# Tuning a minibinder against a GntR family regulator

The starting design is a 71-residue minibinder that rests two helices against a DNA-binding GntR family transcriptional regulator from Hyphomicrobiales.

The target, possibly one domain of the protein: MAKDEILSTAPAEWLCPLERQPLAIQAAEKVRLAILEGHWRKGQRLPNEADLAKDLNVSRATLREAIGMLVFAGIVVRRQGSGSFIRKAI

The starting design: PPEEEDRPLSPPEWAVLAIGYVTYRAIVDFVEENLGGLLSREALERFEDRLLERLQAVAREMIREIRRRRQ

Folding the sequences together gives this model.
């Protein structure tokens, strides 16, 4: 097989398959950017998962993953029984 | 360096967050499926909050190190 020819090229890594970002990461990035651009203020409540998923044209499961990443990043805070709110950037 | 919080996250930084979230979900799902009938909702929520805080601390340090090594 011709694997040696791939390794002989100085930017052989440029021939590696491009990684497609999972939809959940794309959604998380869109929400993060909206926060940075000021479309939601610090402390503001985000729409619930069902409404936000419709707005972003993603499944509810995908959006749950995206918001979970933002909660994990400390950008969003979940409050018991109340939903998700904007915190501050990391 | 003042502007790091406003920068887009790099692919390895997103990977840290995604791995952290998957780890958090896996542990929470396991506990809820196997111990959810034995623990109160309050105990489960406290466990989940504490787990989240600990994993966030680890992810923060990993992201700081990624950024430091790229400088």
């Amino acid at each position: 097989m011709a694997k040696d020819e791939i390794l002989s090229t100085a930017p052989a890594e440029w021939l590696c398959p491009l990684e497609r970002q999972p939809l959940a990461i794309q959604a998380a990035e869109k929400v993060r950017l909206a926060i940075l651009e000021g479309h939601w203020r610090k402390g503001q409540r985000l729409p619930n998962e069902a409404d936000l998923a419709k707005d972003l044209n993603v499944s509810r499961a995908t959006l749950r993953e995206a918001i979970g990443m933002l909660v994990f990043a400390g950008i969003v805070v979940r409050r018991q029984g109340s939903g998700s709110f904007i915190r501050k950037a990391i | 360096p003042p502007e790091e919080e406003d920068r887009p996250l790099s692919p390895p930084e997103w990977a840290v967050l995604a791995i952290g979230y998957v780890t958090y979900r896996a542990i929470v799902d396991f506990v809820e499926e196997n111990l959810g009938g034995l623990l109160s909702r309050e105990a489960l929520e406290r466990f989940e909050d504490r787990l989240l805080e600990r994993l966030q601390a680890v992810a923060r340090e990993m992201i700081r190190e990624i950024r430091r090594r790229r400088q």

On the binder's first helix, Trp14 lies against target Ile25, Ala28 and Glu29, Leu17 against target Phe72 and Ala73, and Tyr21 against target Glu65, Gly68 and Met69. From the second helix, Leu52, Leu55, Gln56 and Ala59 gather around target Phe72, while Arg7, in the binder's N-terminal loop, hydrogen-bonds through its backbone to target Arg32.

Every structure and every effect on binding described here is computed, not measured. Each mutant is compared with its parent, the best design up to that point.

## 1. Leu17Phe, Leu55Trp and Gln56Phe

What happens when Leu17Phe, Leu55Trp and Gln56Phe add aromatic side chains to both helices? The mutant ranks worse and is dropped. All three original residues touch target Phe72, and Gln56 also hydrogen-bonds to the target backbone. The rings may crowd one another, and phenylalanine cannot make those bonds, but the mutant cannot be placed reliably, so the cause is uncertain.

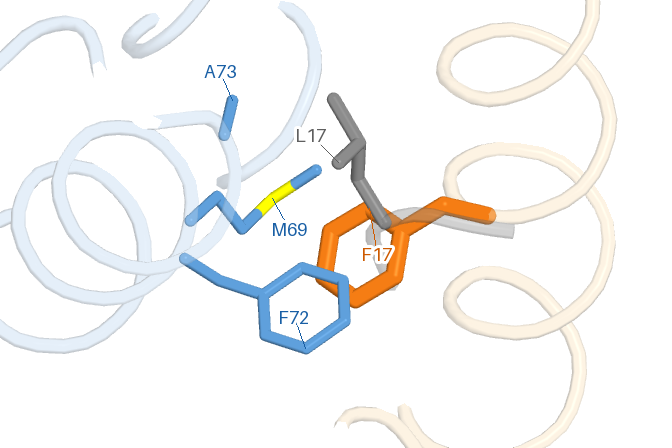
Leu17Phe beside target Met69, Phe72 and Ala73, with the old side chain gray, the new one orange and target residues blue. Each close-up shows one of several predicted models, with close polar atoms joined by dashes; a bond that most other predictions lack is treated as absent in the text.

## 2. Leu17Trp

How does Leu17Trp, on the first helix, fare alone? Predicted binding is essentially unchanged, and the parent stays. Tryptophan covers target Phe72 and Ala73 as leucine does. The pose shifts, bringing binder Pro8 to target Leu36 and exchanging binder Ala59 for Tyr24 at target Phe72, a trade that appears to be even.

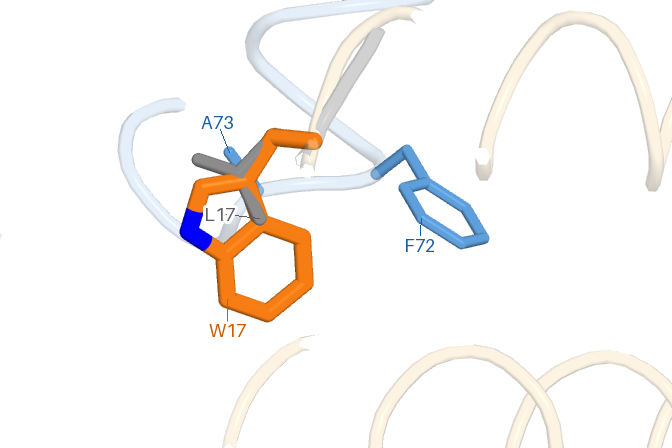
Leu17Trp with target Phe72 and Ala73, the old binder laid onto the new pose.

## 3. Arg7Gln, Leu9Met and Leu17Phe

What if the loop mutations Arg7Gln and Leu9Met accompany Leu17Phe? This mutant ranks about level with the parent and is not kept. Gln7 retains the hydrogen bond to target Arg32, which needs only its backbone. Met9 meets that arginine more fully than leucine, and Phe17 keeps the same target partners, Phe72 and Ala73.

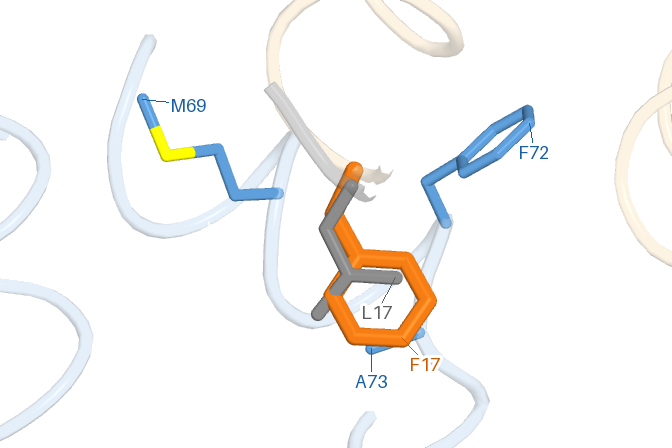
Leu17Phe near target Met69, Phe72 and Ala73.

## 4. Leu52Trp

What does Leu52Trp do on the second helix? Predicted binding is greatly improved, and this mutant becomes the parent. Where leucine touches only target Phe72, the broad indole ring spans Val71 too. The binder also shifts: its Pro8 meets target Leu36, and its Leu9 settles against target Ile90 with a hydrogen bond between their backbones. The wider nonpolar contact and anchored loop probably outweigh the loss of two contacts, binder Trp14 with target Ile25 and binder Ala59 with target Phe72.

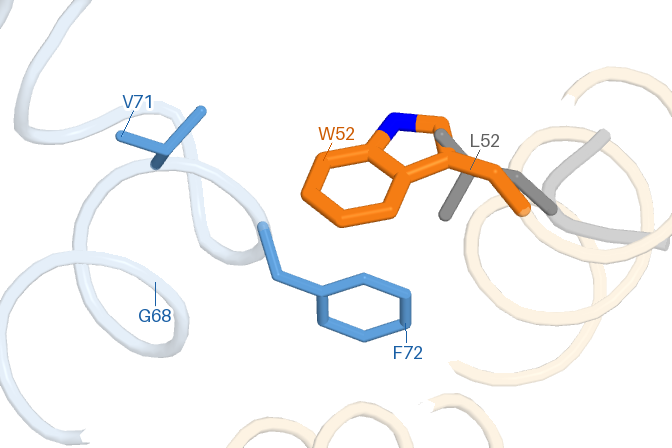
Leu52Trp with target Gly68, Val71 and Phe72, the old binder superimposed on the new pose.

## 5. Gly20Trp

And a tryptophan on the first helix, Gly20Trp? It makes a far poorer predicted binder and is discarded. Glycine only grazes target Phe72, whereas tryptophan presses against it, yet the backbone bond between binder Leu9 and target Ile90 disappears. Extra bulk beside an already surrounded ring may disturb how the binder sits.

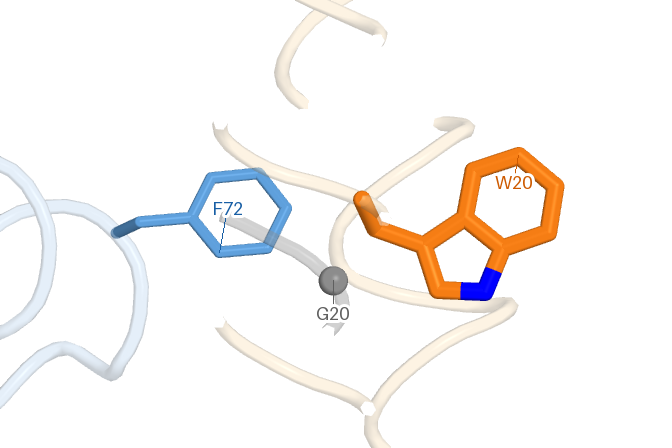
Gly20Trp next to target Phe72.

## 6. Ala15Arg and Leu17Trp

How does Leu17Trp do in the current parent, paired with Ala15Arg on the same helix? The pair outperforms the parent in silico and is carried forward. Trp17 still lies on target Phe72 and Ala73, and binder Trp14 gains target Met69. Neither alanine nor arginine at position 15 holds a target contact. Since Leu17Trp is neutral in the starting design, the gain could reflect Arg15, the setting created by Trp52, or both.

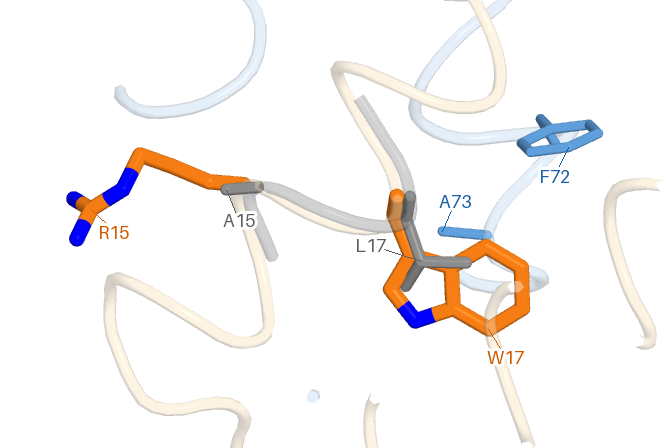
Leu17Trp and Ala15Arg, shown with target Phe72 and Ala73.

## 7. Trp14Phe, Thr23Ile and Met62Ile

What follows from Trp14Phe and Thr23Ile on the first helix, with Met62Ile on the second? The mutant ranks better, and all three mutations are kept. Phe14 gives up tryptophan's hydrogen bond to target Glu29 and its contact with Met69, but nestles among target Ala28, Glu29, Arg32, Leu70 and Ile75, while binder Ala18 takes up the Met69 contact. The smaller, nonpolar ring may suit this pocket. Binder positions 23 and 62 have no lasting target contact before or after, though an indirect contribution cannot be excluded.

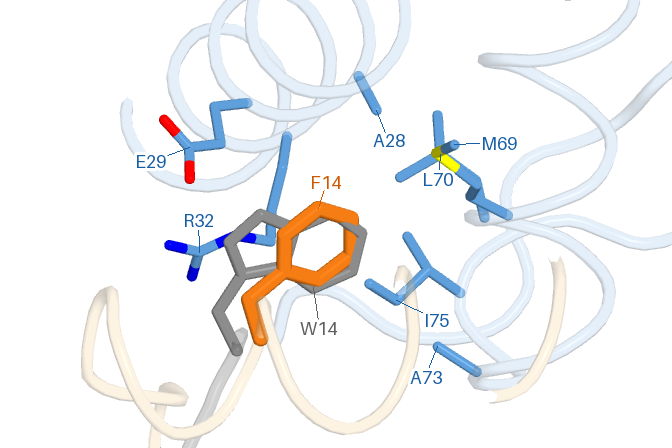
Trp14Phe among target Ala28, Glu29, Arg32, Met69, Leu70 and Ile75.

## 8. Gln56Tyr

How does the second helix take Gln56Tyr? Predicted binding is reduced, so glutamine stays. Both side chains touch target Phe72, but only glutamine hydrogen-bonds to its backbone. The flexible amide seems to reach a polar group that tyrosine's rigidly held hydroxyl misses.

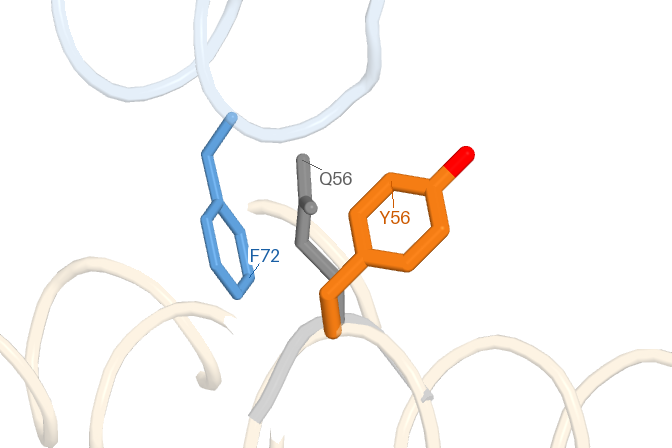
Gln56Tyr beside target Phe72.

## 9. Phe14Tyr

Does the single hydroxyl added by Phe14Tyr matter? The mutant underperforms in silico and is set aside. Tyrosine hydrogen-bonds to the backbone of target Ile25 and Glu29 but loses Leu70 and Ile75, and binder Ala18 parts from target Met69. Satisfying the hydroxyl apparently draws the ring away from the pocket's hydrophobic side.

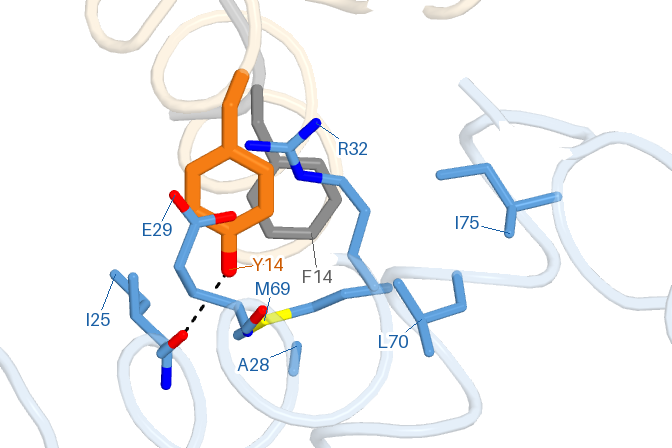
Phe14Tyr amid target Ile25, Glu29, Arg32, Met69, Leu70 and Ile75.

## 10. Arg7Tyr

What about an aromatic residue in the loop, Arg7Tyr? It ranks worse, and the parent stands. Arginine just brushes target Ile90, and tyrosine finds no stable partner. Nearby, binder Asp6 loses a salt bridge to target Lys88, Pro8 leaves target Leu36, and Leu9 loses its backbone bond to target Ile90. Arg7 may help position the loop.

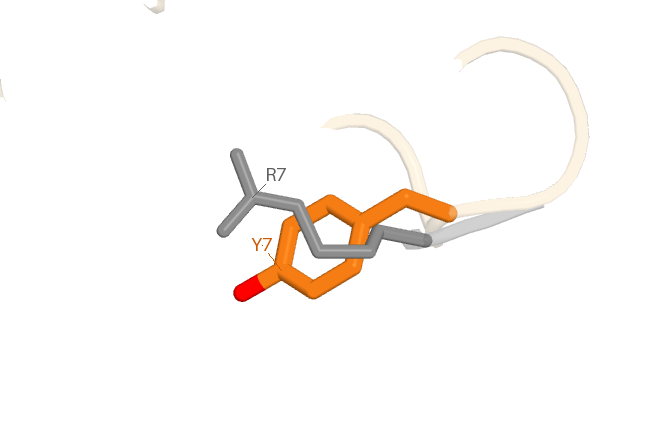
Arg7Tyr, with no target residue close enough to draw.

## 11. Pro11Gln

What is the effect of Pro11Gln, at the start of the first helix? The result is a poorer predicted binder, which is not kept. Proline lightly touches target Glu29 and Arg32, whereas glutamine hydrogen-bonds to Glu29. However, binder Asp6 and Leu9 release target Lys88 and Ile90, respectively. Proline's restricted backbone may be what steers the loop toward them.

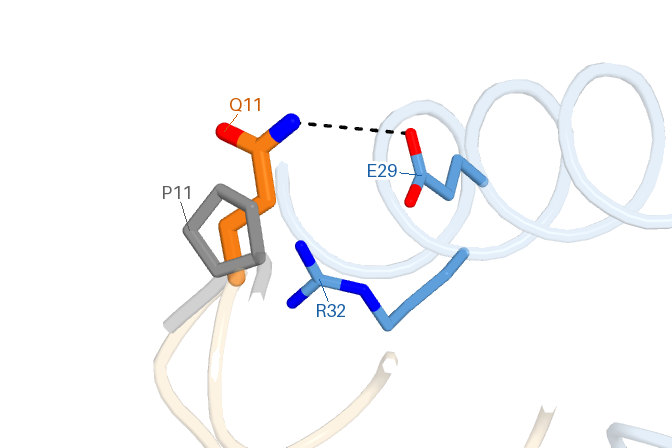
Pro11Gln near target Glu29 and Arg32.

## 12. Phe14Glu and Gly20Ala

How do Phe14Glu and Gly20Ala act together on the first helix? Predicted binding is sharply reduced, and both are rejected. No dependable pose emerges, so the new contacts are unknown. Replacing the ring beside target Leu70 and Ile75 with a charge is probably costly, although an added methyl near target Phe72 could also contribute.

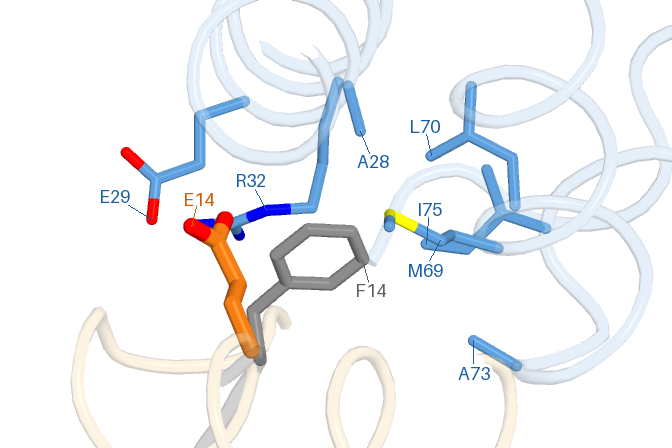
Phe14Glu laid onto the parent's pose, with target Ala28, Glu29, Arg32, Leu70 and Ile75.

## 13. Asp6Ser, Arg7Met and Leu9Phe

What comes of rewriting the loop with Asp6Ser, Arg7Met and Leu9Phe? The mutant ranks worse and goes no further. Ser6 lacks the charge to pair with target Lys88, and Met7 makes no persistent contact. Phe9 keeps its backbone bond to target Arg32 but leaves target Ile90 for Ile75. Losing two loop anchors is a plausible cause, though the mutations' effects cannot be separated.

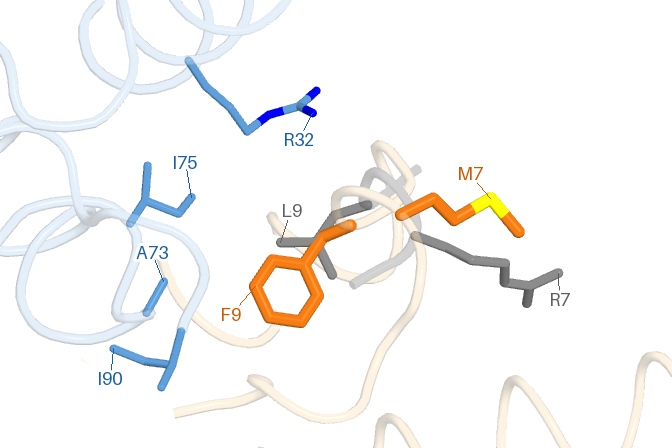
Leu9Phe and Arg7Met with target Arg32, Ala73, Ile75 and Ile90.

## 14. Pro11Asp

What does a negative charge, Pro11Asp, do at the start of the first helix? Predicted binding is reduced, and proline remains. Aspartate turns a glancing contact with target Arg32 into a salt bridge, but the binder's loop loses its links to target Lys88 and Leu36 and its backbone bond to Ile90. As with glutamine, a new polar contact seems not to repay a loosened loop.

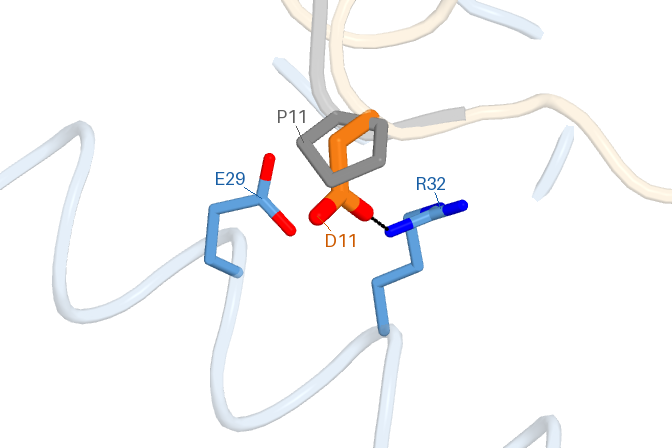
Pro11Asp beside target Glu29 and Arg32.

## 15. Ser10Arg, Pro11Leu and Tyr21Gln

What if Ser10Arg in the loop joins Pro11Leu and Tyr21Gln on the first helix? The combination ranks far worse and is dropped. Arg10, like serine, only skims target Arg32. Leu11 meets target Glu29, but the salt bridge to target Lys88 and the backbone bond to Ile90 vanish again. Gln21 keeps tyrosine's target partners except Glu65. Both the looser loop and the missing ring may count.

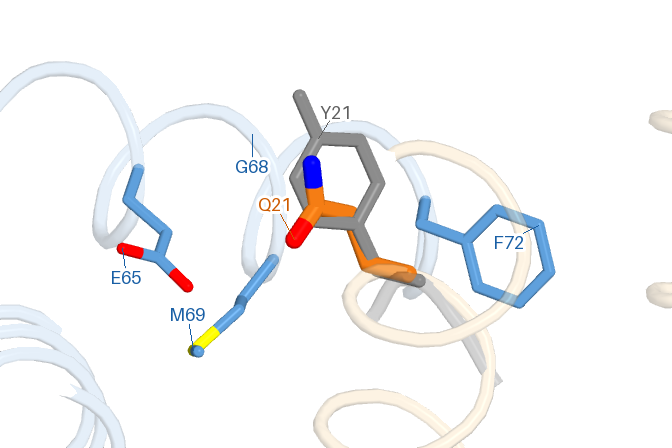
Tyr21Gln with target Glu65, Gly68, Met69 and Phe72.

## 16. Tyr21Phe

Does the hydroxyl removed by Tyr21Phe matter? Predicted binding is about unchanged, so the parent is retained. Phenylalanine covers target Glu65, Gly68, Met69 and Phe72 just as tyrosine does, suggesting that the ring does the work.

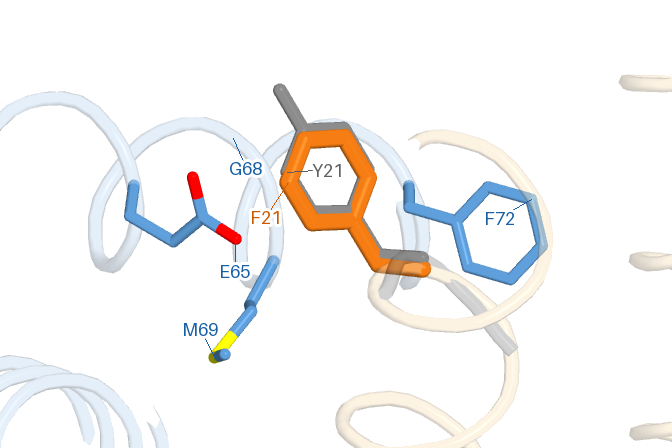
Tyr21Phe alongside target Glu65, Gly68, Met69 and Phe72.

## What the predictions favor

The best design comes from mutant 7 and carries Trp14Phe, Ala15Arg, Leu17Trp, Thr23Ile, Leu52Trp and Met62Ile. It ranks far better than the start, with a confidently predicted interface.

Its sequence: PPEEEDRPLSPPEFRVWAIGYVIYRAIVDFVEENLGGLLSREALERFEDRLWERLQAVAREIIREIRRRRQ

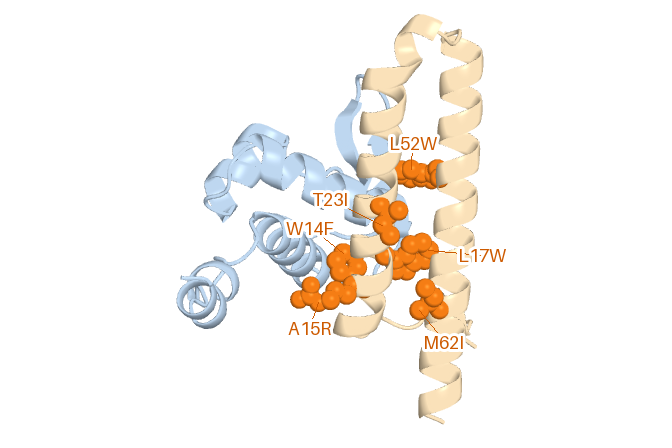
The whole final complex, with the target pale blue, the binder pale orange and side chains that differ from the start as orange spheres.

The predictions favor a hydrophobic collar around target Phe72, built from binder Trp17, Tyr21, Trp52 and Leu55. Tryptophan at binder position 52 gives the one gain traced to a single mutation. Position 17 accepts leucine or an aromatic residue, position 21 takes tyrosine or phenylalanine, and glutamine at 56 adds a hydrogen bond to the target backbone. At binder position 14, a plain phenyl ring appears to suit the pocket lined by target Leu70 and Ile75.

They also favor an anchored loop, with binder Asp6 offering a negative charge to target Lys88, Pro8 resting on target Leu36, and Leu9 holding target Ile90. Binder Arg7 and Pro11 seem to support this arrangement despite scarcely touching the target.

The predictions disfavor bulk at binder position 20, a hydroxyl or charge at 14, an aromatic ring at 56, and new contacts that come at the expense of the loop's anchors.